# Reading a nanobody's interface with bacterial ferredoxin

The starting design is a nanobody with no dependable predicted position on its target, a bacterial ferredoxin. Every structure and outcome here is a prediction, and none rests on a binding measurement.

Target sequence: METELKAAVASLGLEQYRRHIFLCADQTEAKCCAKEAGLAAWEFLKARLKELKLVGPEPLVFRTKANCLRVCVQGPVAVVYPEGVWYHSCHPPVLERIIQEHLIGGRVVTEFAFATNPHFGPA

Starting nanobody: EVQLVESGGGLVQTGGSLRLSCTASGSTISDYFMGWYRQVPGTQYELVAGIFSSGSTDYEDSVKGRFTISRDNAKNTLYLQMNSLKPEDTGMYYCAGASYKTGSVSWGQGTQVTVSS

A model of the two together, with the target as the first chain:
């Protein structure tokens, strides 16, 4: 019997993607940025990753909307794994740089990075 | 793709005002997120102010009440009115825009703002 979990693993490519971006959006309270700023950043990220064909059953990238990443200043805030790089001011222009340079190219966008904490060896 | 050109930077004394302009060509910016970013010497880049297609705005805390972002869709131009300027506002100011429809993103070349004490 195939479970709904096996179907999700296959359809989302959960074992294939190389980088995972978490974006602080849709906060209950707008502490790090205006709620519209977080939602607009999230909608841009979703649409852009789909347009570039980076998500799907054979993905390069995985994405997650987080209500809060606990960094409540200079939002929207994002973190990219496995490198563990934290980014501030992630409105669409900065997100595009993160997509092209880091998610695709493997290079940190140092102008907007404020912390780095890799959890697992070099990427 | 949209091309962005900033103007209006310069030297001003503490407490003074400047108005930055960012003129867009190639596409209309009415449906764009538009923003002003700056690099203050010795620091990383930061968003100063952003304006969404809805007209809602987002400001960096240190400029709230002093700076105002606005957009004139008829002139395809973004503005930043900078009042009560401080030496810590000195830096290179960049205009940036992103289209939700096409995913197109553009950055200007920057305009220098220098605030003397």
């Amino acid at each position: 019997m195939e479970t709904e979990l096996k179907a999700a693993v296959a359809s989302l490519g959960l074992e294939q993607y190389r980088r995972h971006i978490f974006l602080c959006a849709d906060q209950t309270e707008a502490k790090c940025c205006a709620k519209e700023a977080g939602l607009a950043a999230w909608e841009f990220l979703k649409a852009r990753l789909k347009e570039l064909k980076l998500v799907g059953p054979e993905p390069l990238v995985f994405r997650t909307k987080a209500n809060c990443l606990r960094v409540c200043v200079q939002g929207p805030v994002a973190v990219v794994y496995p490198e563990g790089v934290w980014y501030h001011s992630c409105h669409p222009p900065v997100l595009e740089r993160i997509i092209q340079e880091h998610l695709i190219g493997g290079r940190v966008v140092t102008e907007f990075a404020f912390a780095t904490n890799p959890h697992f060896g070099p990427a | 793709e949209v091309q962005l050109v900033e103007s209006g930077g310069g030297l001003v004394q503490t407490g003074g005002s400047l108005r930055l302009s960012c003129t867009a060509s190639g596409s209309t910016i009415s449906d764009y997120f538009m923003g002003w970013y700056r690099q203050v010497p010795g620091t990383q880049y930061e968003l100063v102010a952003g304006i969404f297609s809805s007209g809602s705005t987002d400001y960096e805390d240190s400029v709230k009440g002093r700076f105002t972002i606005s957009r004139d869709n008829a002139k395809n131009t973004l503005y930043l009115q900078m009042n009560s300027l401080k030496p810590e506002d000195t830096g290179m100011y960049y205009c940036a825009g992103a289209s939700y429809k096409t995913g197109s993103v553009s950055w200007g070349q920057g305009t220098q703002v220098t605030v003397s004490s």

Residues are numbered sequentially along each chain, not by an antibody scheme. Every substitution is in the nanobody, whose binding loops are CDR1, CDR2 and CDR3. Each mutant is built from and compared with the template, the best design so far.

## 1. Position 58

Q: What comes of isoleucine in place of Asp58, in CDR2?

A: The mutant is expected to be a weaker binder. A negative charge gives way to a branched hydrocarbon, but neither design is placed reliably enough for contacts to explain the result.

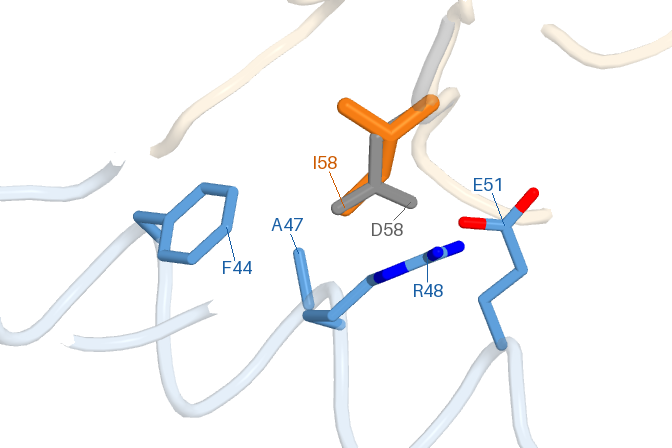
Isoleucine (new, orange) in place of Asp58 (old, gray), with target Phe44, Ala47, Arg48 and Glu51 (blue) and the old binder laid onto the new pose. Here and below, any dashes link polar atoms that lie close in one sampled model; the text follows the consensus of the predictions, so the two can differ.

## 2. Position 33

Q: How does tyrosine in place of Phe33, in CDR1, fare?

A: A weaker binder is expected, so phenylalanine stays. The ring gains only a hydroxyl, and without a settled pose we cannot say what that group meets.

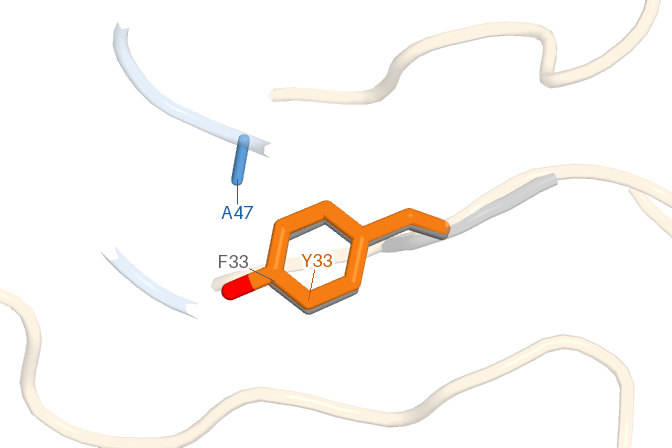
Tyrosine in place of Phe33, with target Ala47 and the old binder laid onto the new pose.

## 3. Positions 33 and 99

Q: What about tryptophan in place of Phe33, with threonine in place of Ser99 in CDR3?

A: This pair is also expected to give a weaker binder. Both side chains grow, but the pose remains uncertain and neither can be singled out.

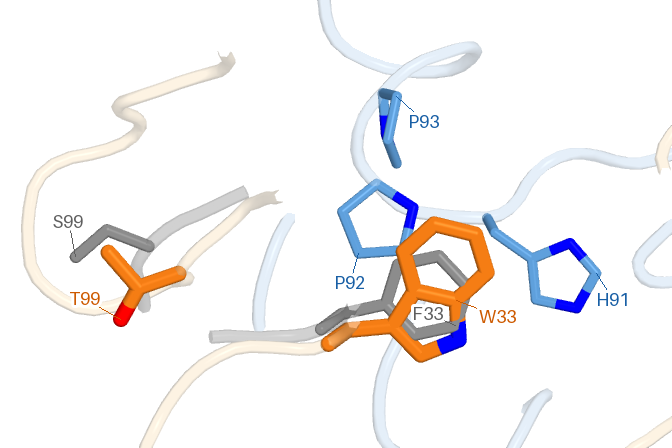
Tryptophan in place of Phe33 and threonine in place of Ser99, with target His91, Pro92 and Pro93.

## 4. Position 58

Q: What does threonine in place of Asp58 do?

A: It is expected to make a weaker binder, leaving the starting design as the template. A polar replacement has now lost as well as a hydrophobic one, which suggests that the charge matters, though no trustworthy contacts confirm it.

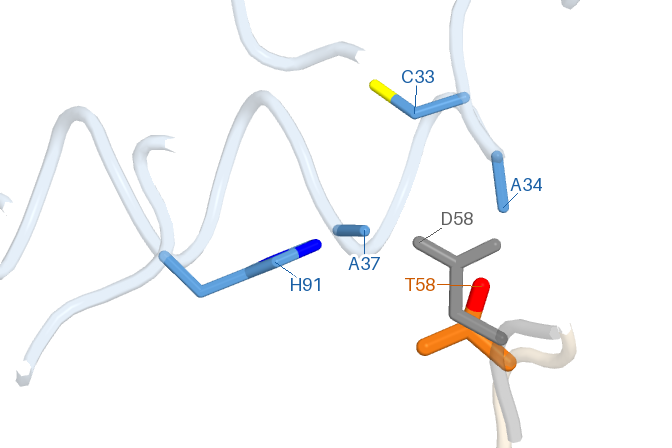
Threonine in place of Asp58, with target Cys33, Ala34, Ala37 and His91.

## 5. Position 105

Q: What follows from alanine in place of Val105, in CDR3?

A: This mutant is expected to be a far stronger binder and becomes the template. A well-defined pose appears, with Ala105 resting against target Glu96. Alanine lacks valine's two methyl branches, so it may let the loop settle closer to this target helix.

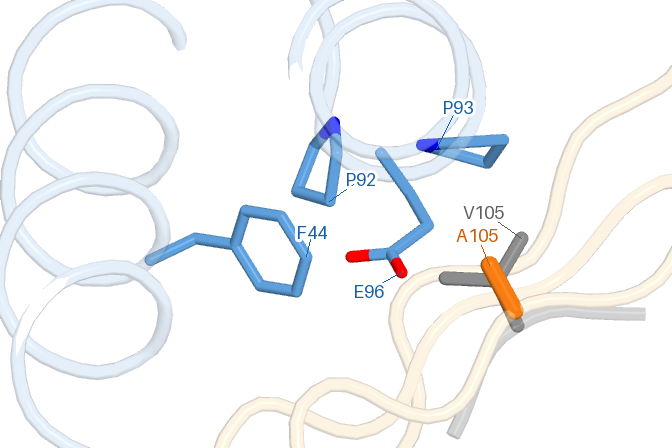
Alanine in place of Val105, with target Phe44, Pro92, Pro93 and Glu96.

## 6. Positions 33 and 99

Q: Suppose we put leucine in place of Phe33 and arginine in place of Ser99?

A: Expect a far weaker binder. In the template, Phe33 lies against target His91, Pro92 and Pro93, while Ser99 grazes target Phe44. The mutant has no reliable pose. Aromatic faces pair well with proline rings, so leucine may be a poor substitute, although the long, charged arginine could also be responsible.

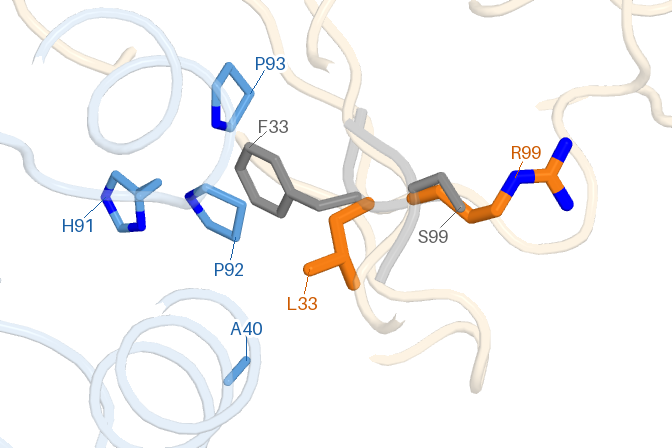
Leucine in place of Phe33 and arginine in place of Ser99, with target Ala40, His91, Pro92 and Pro93.

## 7. Positions 98 and 103

Q: How does CDR3 take lysine in place of Ala98 and alanine in place of Gly103?

A: The result is expected to be a much weaker binder. Ala98 nestles against target Phe44, Pro92 and Pro93, and the Gly103 backbone hydrogen-bonds to target Arg48. With both replaced, the pose becomes uncertain. Lysine may crowd a nonpolar patch, or the loop may need glycine's flexibility.

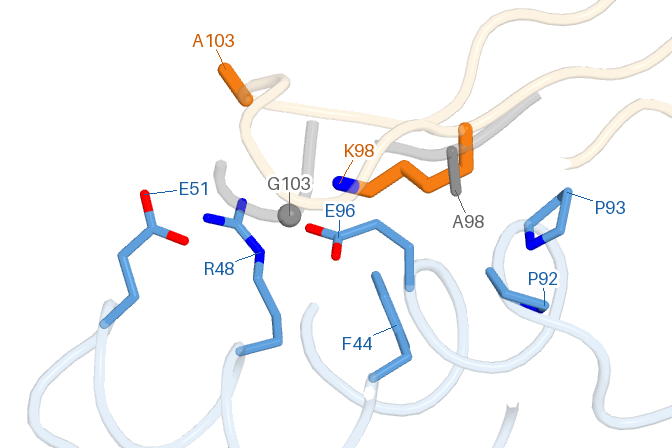
Lysine in place of Ala98 and alanine in place of Gly103, with target Phe44, Arg48, Pro92 and Pro93.

## 8. Position 97

Q: And glutamine in place of Gly97, also in CDR3?

A: A far weaker binder is expected, and the template stands. Gly97 just brushes target Pro93, and the mutant cannot be placed with confidence. There is probably too little room here for a long side chain.

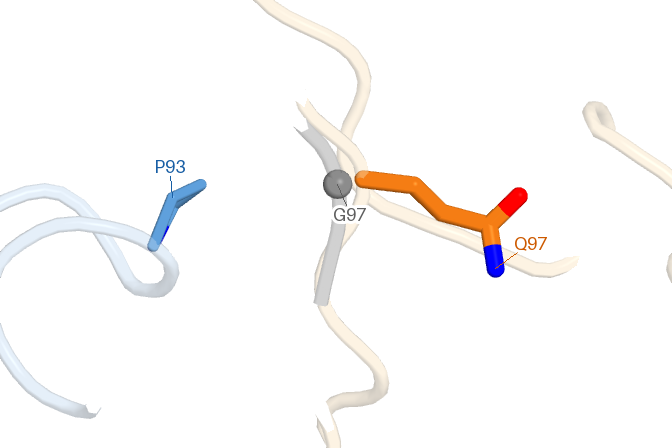
Glutamine in place of Gly97, with target Pro93.

## 9. Positions 52, 100 and 102

Q: What happens with tryptophan in place of Phe52 in CDR2, plus glutamate in place of Tyr100 and serine in place of Thr102 in CDR3?

A: The mutant is expected to be a stronger binder, and all three substitutions enter the template. Phe52 meets target Glu36, Ala37 and Ala40. The broader Trp52 gives up the glutamate, keeps both alanines and adds target Ala41, His91 and Pro92.

Other contacts thin out. Tyr100 covers target Ala40, Phe44 and Pro92, whereas Glu100 only skims the phenylalanine. The backbone hydrogen bond from Thr102 to target Arg48 gives way to light contact between Ser102 and target Arg48 and Glu51. Binder Ala98 loses its packing with target Phe44, and binder Gln44 shifts its hydrogen bond from target His88 to the target's Phe112 backbone. Tryptophan's wider reach may outweigh the losses, but no mutant isolates it.

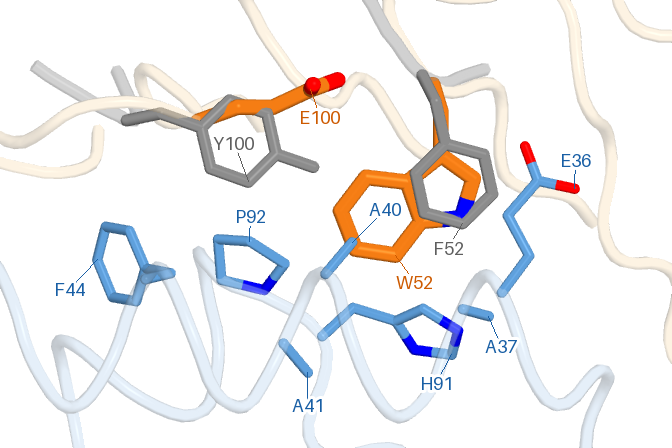
Tryptophan in place of Phe52 and glutamate in place of Tyr100, with target Ala37, Ala40, Ala41, Phe44, His91 and Pro92.

## 10. Positions 58 and 97

Q: Where do glycine in place of Asp58 and serine in place of Gly97 lead?

A: They are expected to yield a far weaker binder. In the template, Asp58 hydrogen-bonds to target His91 and Gly97 lightly touches target Pro93. The mutant's placement is unresolved. Losing the carboxylate, crowding position 97, or both could account for this.

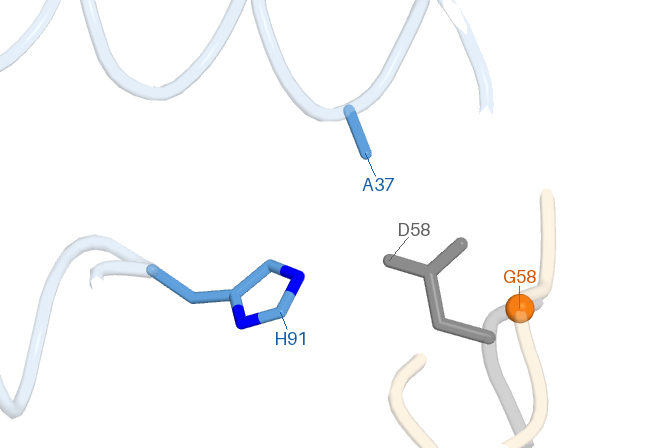
Glycine in place of Asp58, with target Ala37 and His91.

## 11. Positions 96, 98 and 103

Q: What if CDR3 carries leucine in place of Ala96, methionine in place of Ala98 and glutamine in place of Gly103?

A: The expectation is a much weaker binder. Both alanines sit against target Pro93, Ala98 also meets target Pro92, and the Gly103 backbone bonds to target Arg48. No dependable pose survives the three enlargements, suggesting a fit too close for extra bulk.

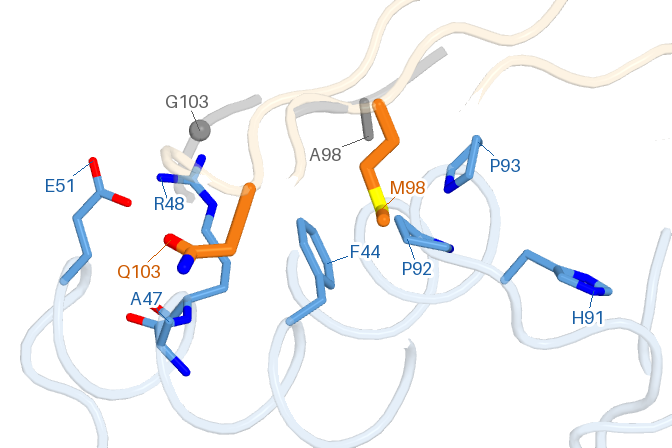
Glutamine in place of Gly103 and methionine in place of Ala98, laid onto the template's pose, with target Phe44, Arg48, Pro92 and Pro93.

## 12. Positions 33 and 99

Q: How do tyrosine in place of Phe33 and tyrosine in place of Ser99 fare together?

A: A stronger binder is expected, and this mutant becomes the template. Tyr33 keeps the packing against target His91, Pro92 and Pro93, while Tyr99, like serine, only grazes target Phe44. Binder Ser102 gains contact with target Ala47, binder Gln44 loses its bond to the target's Phe112 backbone, and Trp52 stops packing against target His91.

These shifts do not clearly explain the gain. Tyr33 alone loses on the starting design, so its partner or the changed template probably matters.

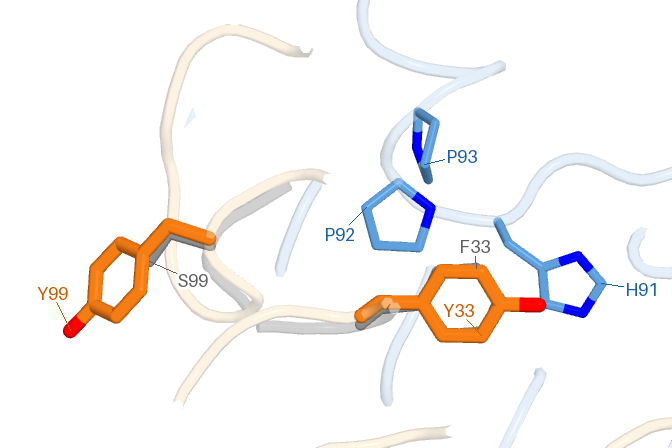
Tyrosines in place of Phe33 and Ser99, with target His91, Pro92 and Pro93.

## 13. Position 103

Q: What is the effect of aspartate in place of Gly103?

A: This single substitution is expected to make a far weaker binder. Both residues make only glancing contact with target Phe44, Arg48, Glu51 and Glu96, so the contacts alone give no reason. The two glutamates may repel the new charge, or the backbone may need a shape that glycine adopts most easily.

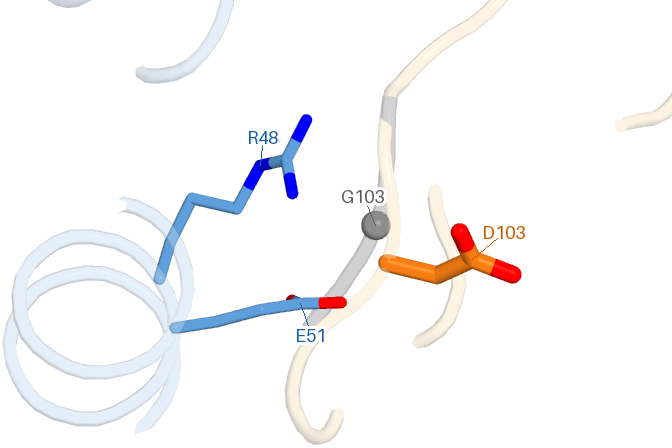
Aspartate in place of Gly103, with target Arg48 and Glu51.

## 14. Positions 58 and 102

Q: What about isoleucine in place of Asp58 with glycine in place of Ser102?

A: The mutant is expected to be a weaker binder. Asp58 now only brushes target Ala37 and His91, whereas Ile58 presses against that histidine, and binder Ala98 regains target Phe44. However, Ser102 rests on target Ala47 and hydrogen-bonds to target Glu51, while Gly102 merely skims that helix. The lost hydroxyl may outweigh the new packing, though Ile58 also loses alone on the starting design.

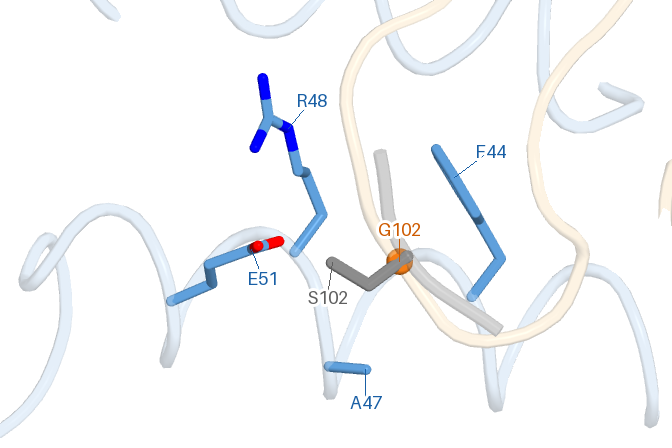
Glycine in place of Ser102, with target Phe44, Ala47, Arg48 and Glu51.

## 15. Positions 33, 58 and 104

Q: What results from serine in place of Tyr33, isoleucine in place of Asp58 and, in CDR3, alanine in place of Ser104?

A: Expect a far weaker binder. Tyr33 spans target His91, Pro92 and Pro93, but Ser33 scarcely reaches target Pro92. Position 58 stays in faint contact with target His91, as does position 104 with target Arg48 and Glu96. Binder Leu47 gains packing with target His91, and binder Ser56 gains a hydrogen bond to target Glu36. The missing ring is a plausible cause, though it is not tested alone.

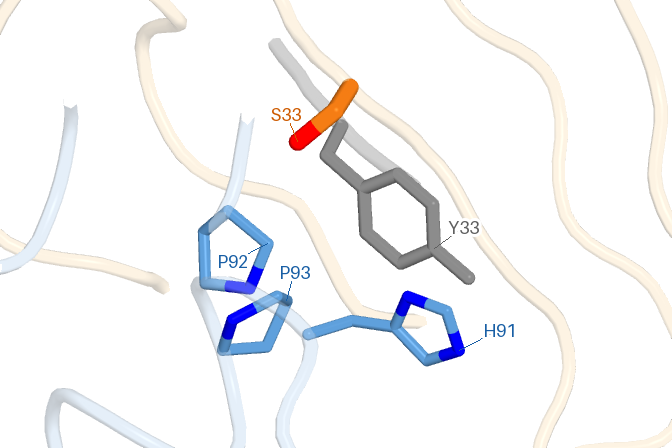
Serine in place of Tyr33, with target His91, Pro92 and Pro93.

## 16. Positions 33, 101 and 104

Q: Suppose we combine phenylalanine in place of Tyr33 with arginine in place of Lys101 and leucine in place of Ser104, both in CDR3?

A: A much weaker binder is expected. Phe33 keeps tyrosine's three partners. Lys101 grazes target Glu43, Phe44 and Ala47, and Ser104 grazes target Arg48 and Glu96, but neither replacement holds a consistent contact. Binder Ser102 loses target Ala47 and Glu51, while binder Tyr32 gains a hydrogen bond to the target's Ala40 backbone and packing with target Phe44 and Pro92. CDR3 seems to shift away from its site.

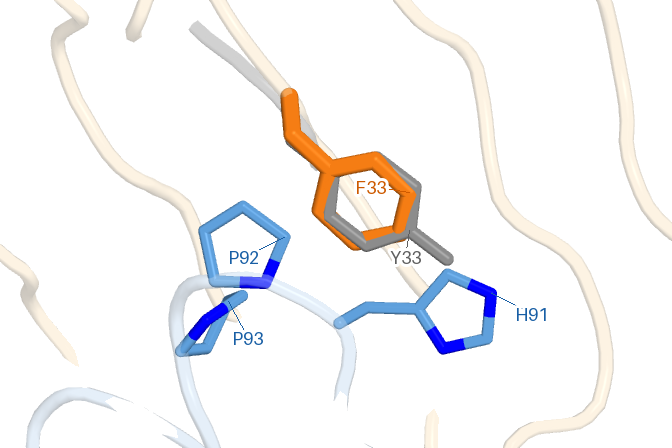
Phenylalanine in place of Tyr33, with target His91, Pro92 and Pro93.

## What this target wants

The best design is mutant 12, expected to be a far stronger binder than the starting design, with a confidently predicted interface. It carries Tyr33, Trp52, Tyr99, Glu100, Ser102 and Ala105.

Final nanobody: EVQLVESGGGLVQTGGSLRLSCTASGSTISDYYMGWYRQVPGTQYELVAGIWSSGSTDYEDSVKGRFTISRDNAKNTLYLQMNSLKPEDTGMYYCAGAYEKSGSASWGQGTQVTVSS

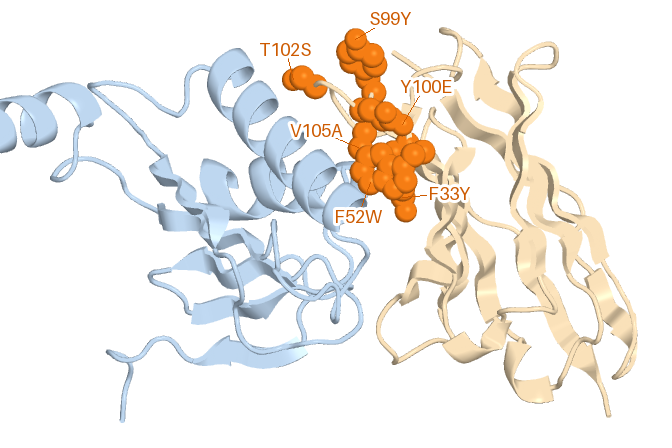
The whole final complex, with the target pale blue, the binder pale orange and side chains that differ from the start as orange spheres.

The predictions favor aromatic rings and small side chains around the target's Pro92 and Pro93. Binder Tyr33 covers both prolines, and Trp52 reaches from the first to target Ala37 and Ala40. Binder Ala96, Ala98 and Ala105 all meet target Pro93, with Ala105 the only gain traced to a single substitution. Ser102 adds a small polar partner for target Glu51.

The unchanged framework contributes too. Binder Tyr37, Tyr45 and Trp107 gather around target Phe112, and Tyr45 pairs its backbone with that of target Glu111. In the final model, binder Gln44 hydrogen-bonds to target His88 and the target's Ala113 backbone.

The predictions also favor keeping the binder's Asp58, Gly97 and Gly103. On the less direct evidence of combined substitutions, they argue against removing the ring at binder position 33 or adding bulk at binder positions 96, 98 and 104.